Engineer: The target is a MoaD/ThiS family protein from Desulfobacula sp.: MSVNVRLFGTLSRTFEDYHHSCGLDIAIASRGDIHDLLVHLDLIGESIGMVFMDDKQVNNTTKLNDNARIKIFQPIFGG

The starting antibody Fv has a heavy chain (HC) and a light chain (LC), each numbered sequentially: VH: QVQLVQSGGGVVQPGRSLKLSCLASGYSISKYSMNWVKQRPGRGLEWIGRIIPYKGTIHYNQDFKDRFTISRDKSKNTLYLQMNSLRPEDTAVYYCARLNFIKMDDWGQGTLVTVSS VL: DIQMTQSPSTLSASVGDRVTITCKASENIYYNVSWYQQKPGKAPKLLIYGADVLETGVPSRFSGSGSGTDFTLTISSLQPDDFATYYCGQHYGYPITFGQGTKVEVK

Co-folded model of the target and the binder:
């Protein structure tokens, strides 16, 4: 099982060899959720805004689907 | 077949240093969280630290951070543990292990380090 | 730190027995527990991950259950190959921690 992750804003700056056209291909397990993915990529300590899976906004407890396309955005900081 | 093969252990005197090696085959170590785990004789498992996949940054257990350094060489597909200022309580078997998303599914055979005067 | 407390520390059993080992986390880790088997001189072997998912190649007599803080490993009918030490582990939070182990030995 796997997912593809695209990182938006400055989130990709800490990743080696990240190319936005390809994203990151991440092997996952059948019991994984968004929280597990964020821990795996060490994004829990970052400011994470919206997360989308196959163009639907999801939360940390949403289970990952095989071959899902994940987009992770920085939060919008308003005054 | 995935495999981790360890080397570099031995008997050393207190205060000395040792560098352990862990060679992976069947996968790229840059795509997985690679870990070191300590097991003292007759004791349980104690996590030392992990390398974060795709980033290459390292999280340490605070108990090891001052004397132990984790590193990798992607071109050789090899994980390392540098152990400095060794003490008798560092006598243990050291395992490297792959954390494959949420499962620690591939373990090296273990490397015995003995620190004695 | 998230502490993982196993019980019992030692368990004497006979072939054919149903064996139950428990692991309690000091805080909610949802389903983020793995179970490992270790025999003397060998590396730990993953049995169960995600609380209840059987790893490929592991006999179906092994099963896991629980969520939150309370987790159980069950061997439905103990076989001679199952005498070993068993550990639970979590990687929900840092540091990654393991239970202290449960030795299953011949009665």
């Amino acid at each position: 099982m796997s997912v593809n992750v695209r990182l938006f804003g400055t989130l990709s700056r800490t990743f080696e060899d990240y190319h936005h056209s390809c994203g990151l291909d991440i092997a996952i397990a059948s019991r994984g959720d968004i929280h597990d993915l964020l821990v795996h990529l060490d994004l829990i300590g970052e400011s994470i805004g919206m997360v989308f899976m196959d163009d639907k906004q999801v939360n940390n407890t949403t289970k990952l689907n095989d071959n899902a396309r994940i987009k992770i955005f920085q939060p919008i900081f308003g005054g | 077949q995935v495999q981790l093969v360890q080397s570099g252990g031995g008997v050393v005197q207190p205060g000395r240093s040792l560098k352990l090696s862990c060679l992976a085959s069947g996968y790229s170590i840059s795509k997985y969280s690679m870990n070191w785990v300590k097991q003292r004789p007759g004791r349980g498992l104690e996590w030392i630290g992990r390398i974060i996949p795709y980033k290459g940054t390292i999280h340490y257990n605070q108990d090891f951070k001052d004397r132990f350094t984790i590193s990798r060489d992607k071109s050789k597909n090899t994980l390392y543990l540098q152990m400095n200022s060794l003490r008798p309580e560092d006598t243990a078997v050291y395992y490297c292990a792959r954390l494959n998303f949420i499962k620690m599914d591939d373990w090296g055979q273990g490397t015995l380090v003995t620190v004695s005067s | 730190d998230i502490q993982m407390t196993q019980s019992p520390s030692t368990l004497s059993a006979s072939v054919g027995d149903r064996v139950t080992i428990t692991c309690k986390a000091s805080e909610n880790i949802y389903y983020n527990v793995s179970w490992y088997q270790q025999k003397p001189g060998k590396a730990p072997k993953l049995l169960i991950y995600g609380a209840d998912v059987l790893e490929t190649g592991v006999p179906s007599r092994f099963s896991g259950s629980g969520s939150g803080t309370d987790f159980t490993l069950t061997i439905s009918s103990l076989q001679p190959d199952d005498f070993a030490t068993y550990y639970c582990g979590q990687h929900y939070g840092y540091p990654i921690t393991f239970g202290q182990g449960t030795k299953v030995e011949v009665k």

How does it sit?

Analyst: Every structure and binding effect here is a computed prediction rather than a measurement. HC Y54 and K55, in CDR-H2, lie against target F15 and its surroundings. HC F101, in CDR-H3, nestles among target I28, L37, H40 and L64. LC D52 forms a salt bridge with target R31, and LC Y92 rests on target H35.

Engineer: Are HC K31L and I52L together deleterious to binding?

Analyst: No, they are predicted to be advantageous, and this candidate becomes the parent. HC position 31 only grazes target H40 either way. HC L52 keeps target D42 but leaves L41. HC T57 gains a hydrogen bond to target D42, while HC R50 and Y54 lose theirs to the target backbone. Neither edit can be credited alone.

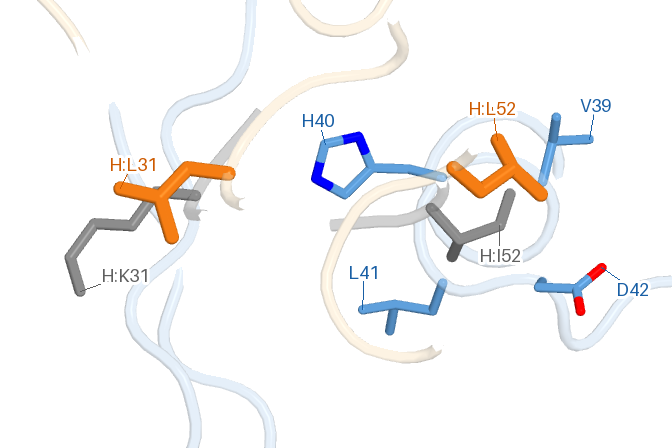
HC I52L and K31L beside target H40, L41 and D42, with old side chains gray, new ones orange and target residues blue. Dashes in these pictures mark polar contacts in a single prediction; the text counts only contacts that most of the models share.

Engineer: Estimate whether HC Y54S with HC I102Y improves, impairs or maintains binding.

Analyst: It likely impairs it severely, so the parent stays. HC Y54 lies against target F15 and L41, and HC I102 against A29, R31 and D36. The candidate has no reliable placement, so either the lost ring or the added bulk could be responsible.

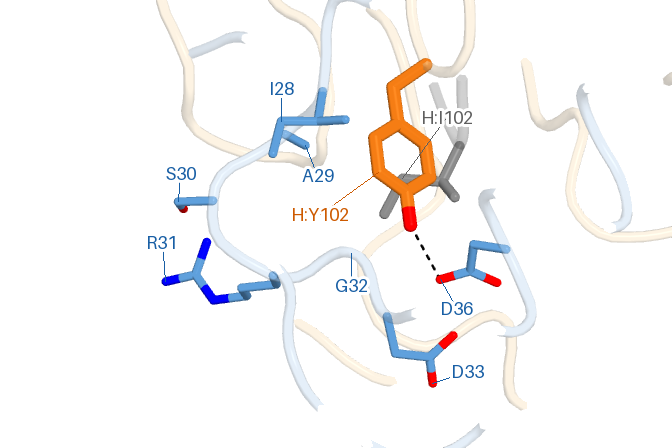
HC I102Y near target A29, R31 and D36.

Engineer: Is HC Y54R alone a stronger or weaker binder than the parent?

Analyst: A much weaker one in the prediction, again without a dependable pose. A flexible, charged arginine probably suits the hydrophobic surface of target F15 and L41 poorly.

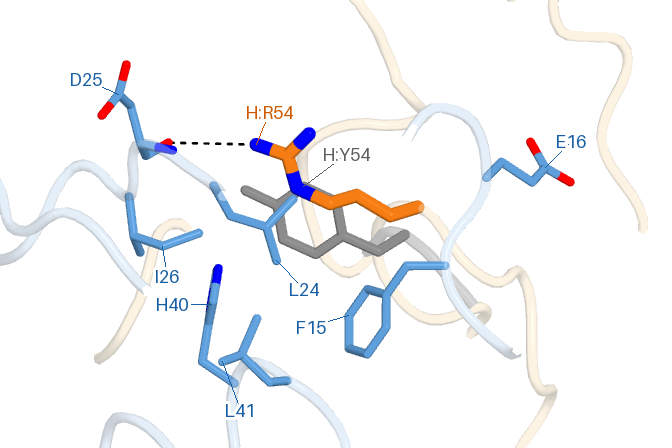
HC Y54R near target F15, I26 and L41.

Engineer: Is HC Y54S with LC Y31F deleterious?

Analyst: Yes, the predicted loss is large. Serine removes the ring from target F15 and L41, and phenylalanine removes the hydroxyl from a residue lying on target R31. No convincing complex emerges to help separate their effects.

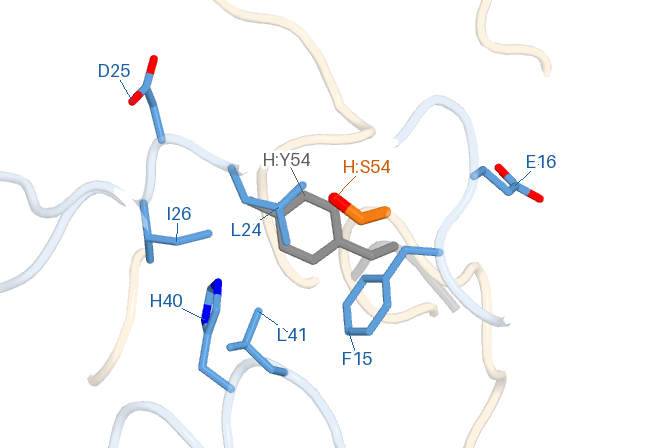
HC Y54S near target F15, I26 and L41.

Engineer: What is your estimate for HC T57S with LC Y31Q?

Analyst: It likely improves binding, and becomes the parent. HC S57 keeps threonine's hydrogen bond and packing with target D42. LC position 31, in CDR-L1, trades packing on target R31 for a hydrogen bond to K63. Glutamine's carbonyl is a plausible partner for lysine, though the benefit belongs to the pair.

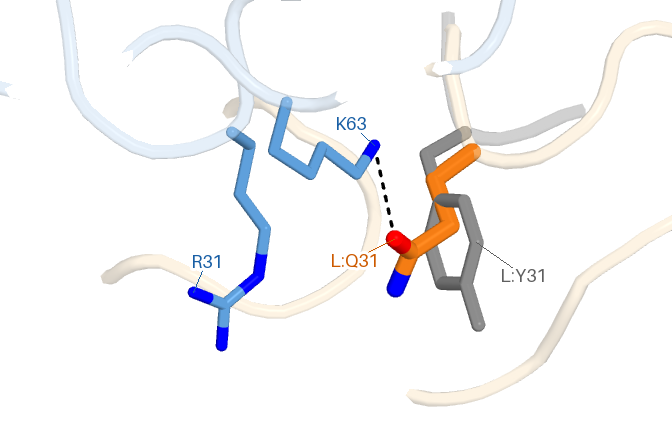
LC Y31Q with target R31 and K63.

Engineer: Does HC P53L with LC V53W make a stronger binder or a weaker one?

Analyst: A far weaker one, as modelled. HC P53 rests on target H40, which leucine scarcely reaches. LC W53 adds target S30 to valine's contact with R31. Despite new polar contacts elsewhere in CDR-H2, HC S57 loses target D42 and HC I102 loses A29. Losing proline's rigidity or adding tryptophan's bulk may shift the fit.

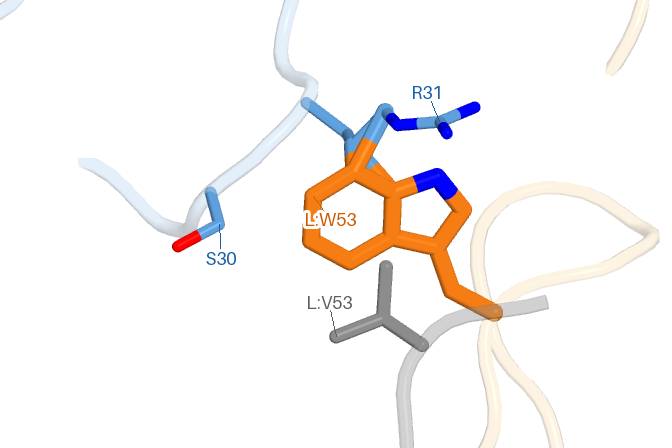
LC V53W beside target S30 and R31.

Engineer: Is HC K55G deleterious?

Analyst: Yes, it is predicted to weaken binding. The lysine stretches along target T14, F15 and D42 and hydrogen-bonds to the D42 backbone. Glycine only brushes T14, so the long side chain appears to provide useful coverage.

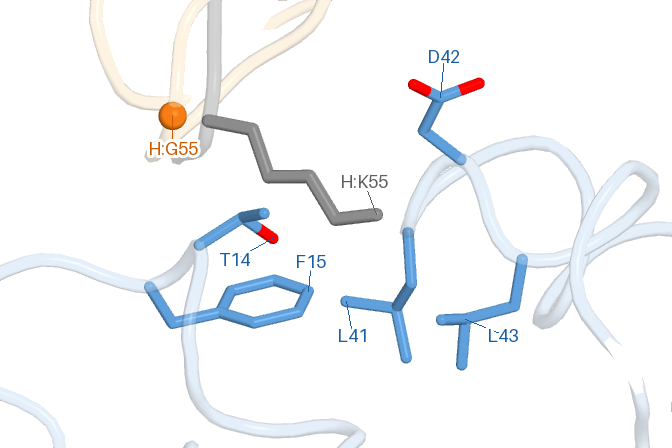
HC K55G near target T14, F15 and D42.

Engineer: Does LC N32M improve, impair or maintain binding?

Analyst: It likely impairs it sharply. The asparagine hydrogen-bonds to target D36, whereas methionine merely presses against it. A longer, nonpolar side chain is probably a poor neighbor for that carboxylate.

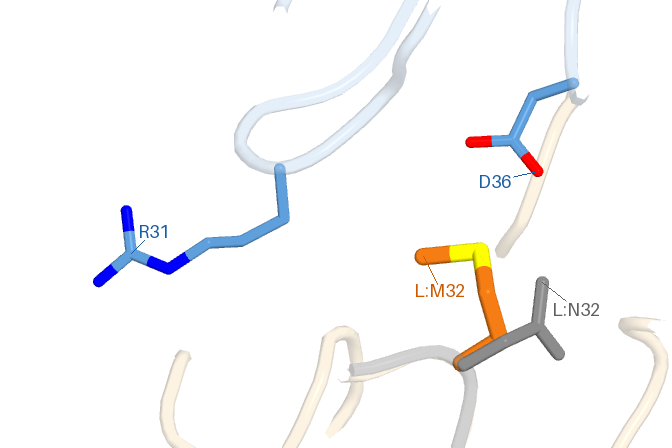
LC N32M near target R31 and D36.

Engineer: Which describes HC P53A with HC F101N, stronger or weaker?

Analyst: Much weaker, by prediction, with no trustworthy pose. The edits replace both the proline on target H40 and the phenyl ring among I28, D36, L37, H40 and L64. Asparagine seems ill suited to that largely hydrophobic pocket, but alanine may contribute too.

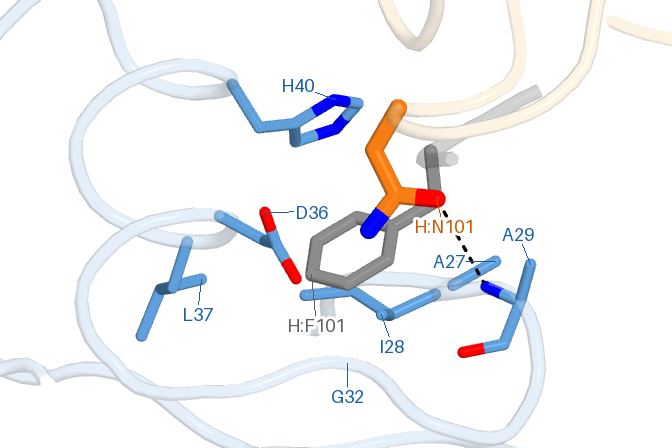
HC F101N near target I28, L37 and H40.

Engineer: Are LC D52W and Y92S together deleterious?

Analyst: Yes, computed binding falls. LC position 52 exchanges its salt bridge with target R31 for packing, and LC S92 gives up tyrosine's hold on target H35. LC Y30 and N32 also lose target T61 and D36, respectively. HC F101 gains target A29, apparently too little to compensate.

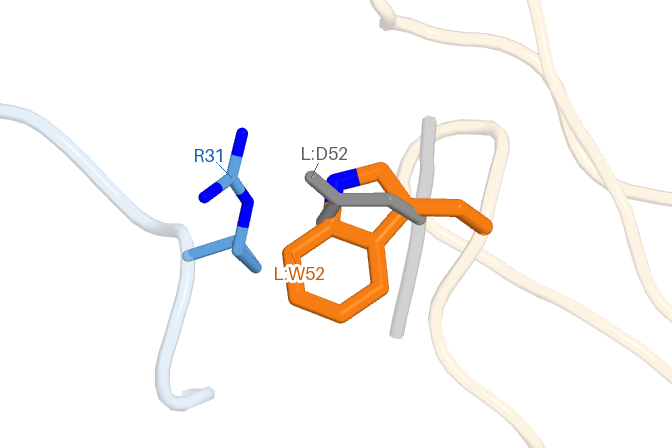
LC D52W beside target R31.

Engineer: How would you estimate HC Y54F with HC S57N?

Analyst: It likely impairs binding. HC F54 keeps target F15, I26 and L41, adding L24 and a backbone hydrogen bond with E16. HC N57 still hydrogen-bonds to target D42 but stops packing against it. Elsewhere, HC K55 and LC Y94 gain contacts while HC I102 and LC N32 lose some. This mixture doesn't clearly explain the decline.

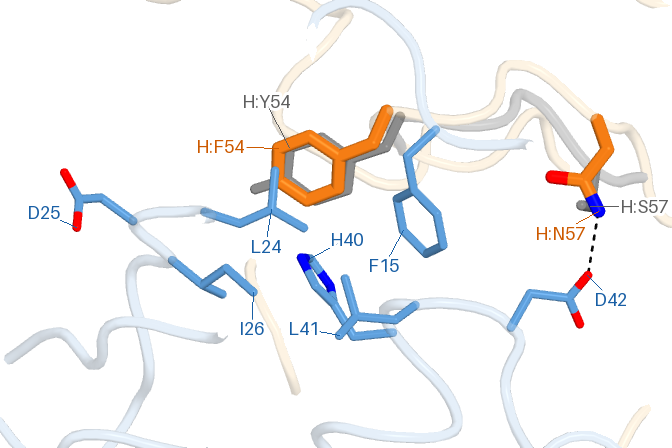
HC Y54F and S57N near target F15, L24, I26, L41 and D42.

Engineer: Is HC F101Q alone stronger or weaker than the parent?

Analyst: It is predicted to be far weaker. Glutamine hydrogen-bonds to target H40 and the backbone of A27 and A29, but loses phenylalanine's packing with D36, L37 and L64. Neighboring HC I102 and K103 lose contacts too. Hydrogen bonds apparently cannot substitute for filling this pocket.

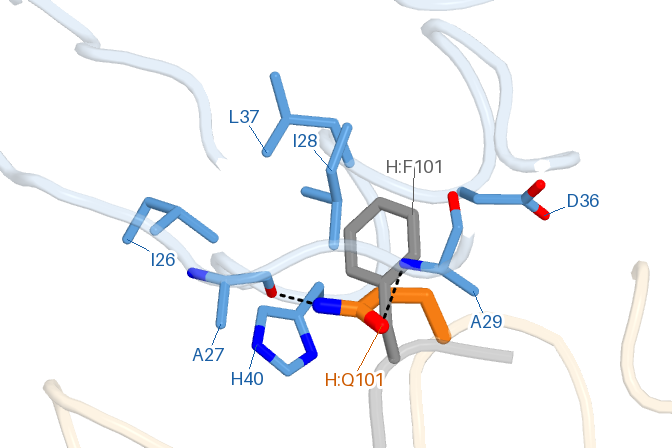
HC F101Q among target A27, I28, A29, L37 and H40.

Engineer: Is HC L52V with HC F101H deleterious?

Analyst: Yes, heavily so in the model. HC V52 keeps target D42 and adds L41. HC H101 reaches target G32 and hydrogen-bonds to the A29 backbone, but misses L37 and L64, as glutamine does. That suggests a smaller, polar ring is insufficient, although valine's share is unknown.

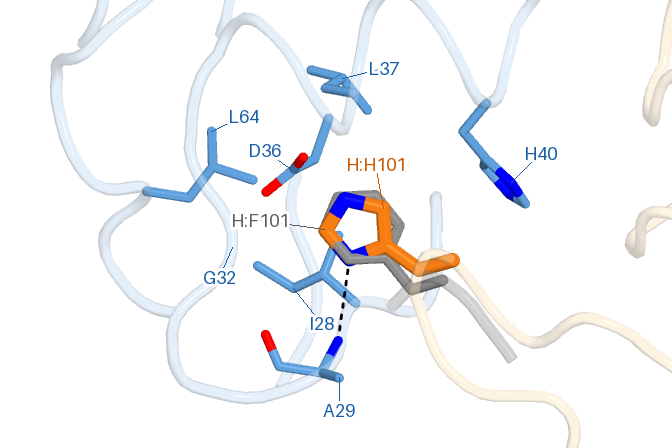
HC F101H among target I28, A29, L37, H40 and L64.

Engineer: Does HC Y54S with LC N32S improve, impair or maintain binding?

Analyst: It likely maintains it, and the parent stays. HC S54 loses target F15, I26 and L41 but makes a backbone hydrogen bond with E16. LC S32 lets go of target D36. HC L31 now lies on target L24 and I26, perhaps standing in for the ring, while HC L52 and P53 lose their packing. The earlier Y54S candidates have a different parent and different accompanying edits, so the need for that ring seems to depend on context.

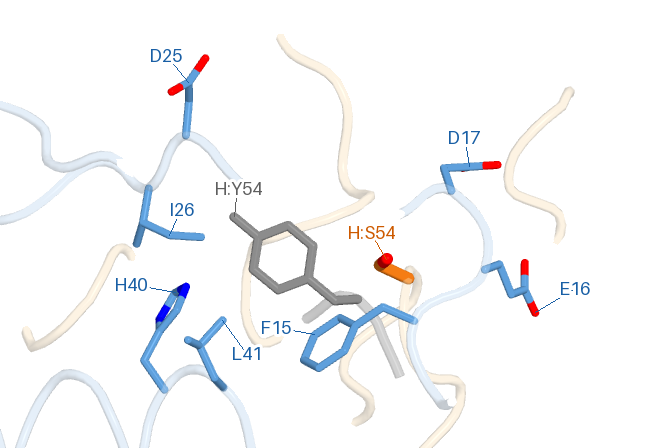
HC Y54S near target F15, E16, I26 and L41.

Engineer: Is LC P95T a stronger binder or a weaker one?

Analyst: A stronger one, as predicted, and it is carried forward. Neither residue at this CDR-L3 position contacts the target consistently. However, adjacent LC Y94 now packs against target V39 and D42 and hydrogen-bonds to D42. Removing proline may let the loop settle differently. The gain comes despite HC Y54 losing target I26, HC H59 its hydrogen bond to D42, and LC N32 its bond to D36.

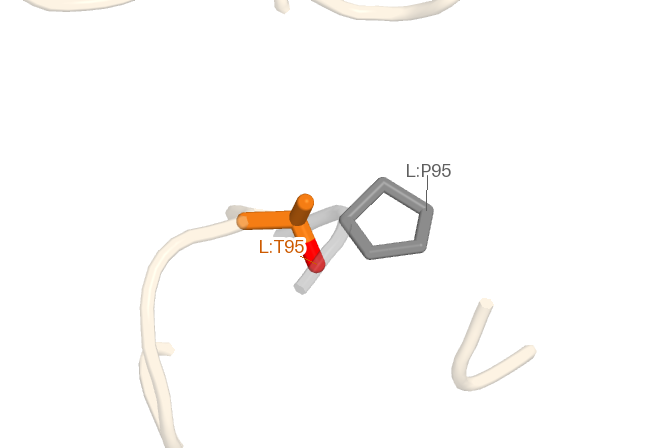
LC P95T, with no target residue close enough to be drawn.

Engineer: Which design is best overall?

Analyst: The one combining HC K31L, I52L and T57S with LC Y31Q and P95T. It has a confident modelled interface and is predicted to bind far better than the start: VH: QVQLVQSGGGVVQPGRSLKLSCLASGYSISLYSMNWVKQRPGRGLEWIGRILPYKGSIHYNQDFKDRFTISRDKSKNTLYLQMNSLRPEDTAVYYCARLNFIKMDDWGQGTLVTVSS VL: DIQMTQSPSTLSASVGDRVTITCKASENIYQNVSWYQQKPGKAPKLLIYGADVLETGVPSRFSGSGSGTDFTLTISSLQPDDFATYYCGQHYGYTITFGQGTKVEVK

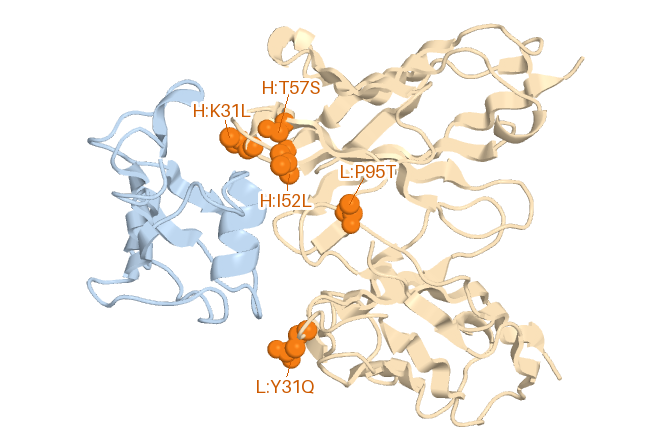
The final complex, with the target pale blue, the binder pale orange and side chains differing from the start as orange spheres.

Engineer: What does this target want from a binder?

Analyst: The predictions favor hydrophobic coverage bordered by polar contacts. HC F101 fills the pocket at target I28, L37 and L64, and every candidate with a polar replacement fares much worse. HC Y54 covers target F15 and L41, with the long HC K55 alongside. Target D42 suits hydroxyl donors such as HC S57 and LC Y94, the latter apparently helped by threonine at LC 95.

With less certainty, since their edits come in pairs, the predictions favor proline at HC 53, glutamine at LC 31 facing target K63, aspartate at LC 52 facing R31, and tyrosine at LC 92 on H35. They argue against arginine at HC 54, glycine at HC 55 and methionine at LC 32, although the hydrogen bond from LC 32 to target D36 appears dispensable.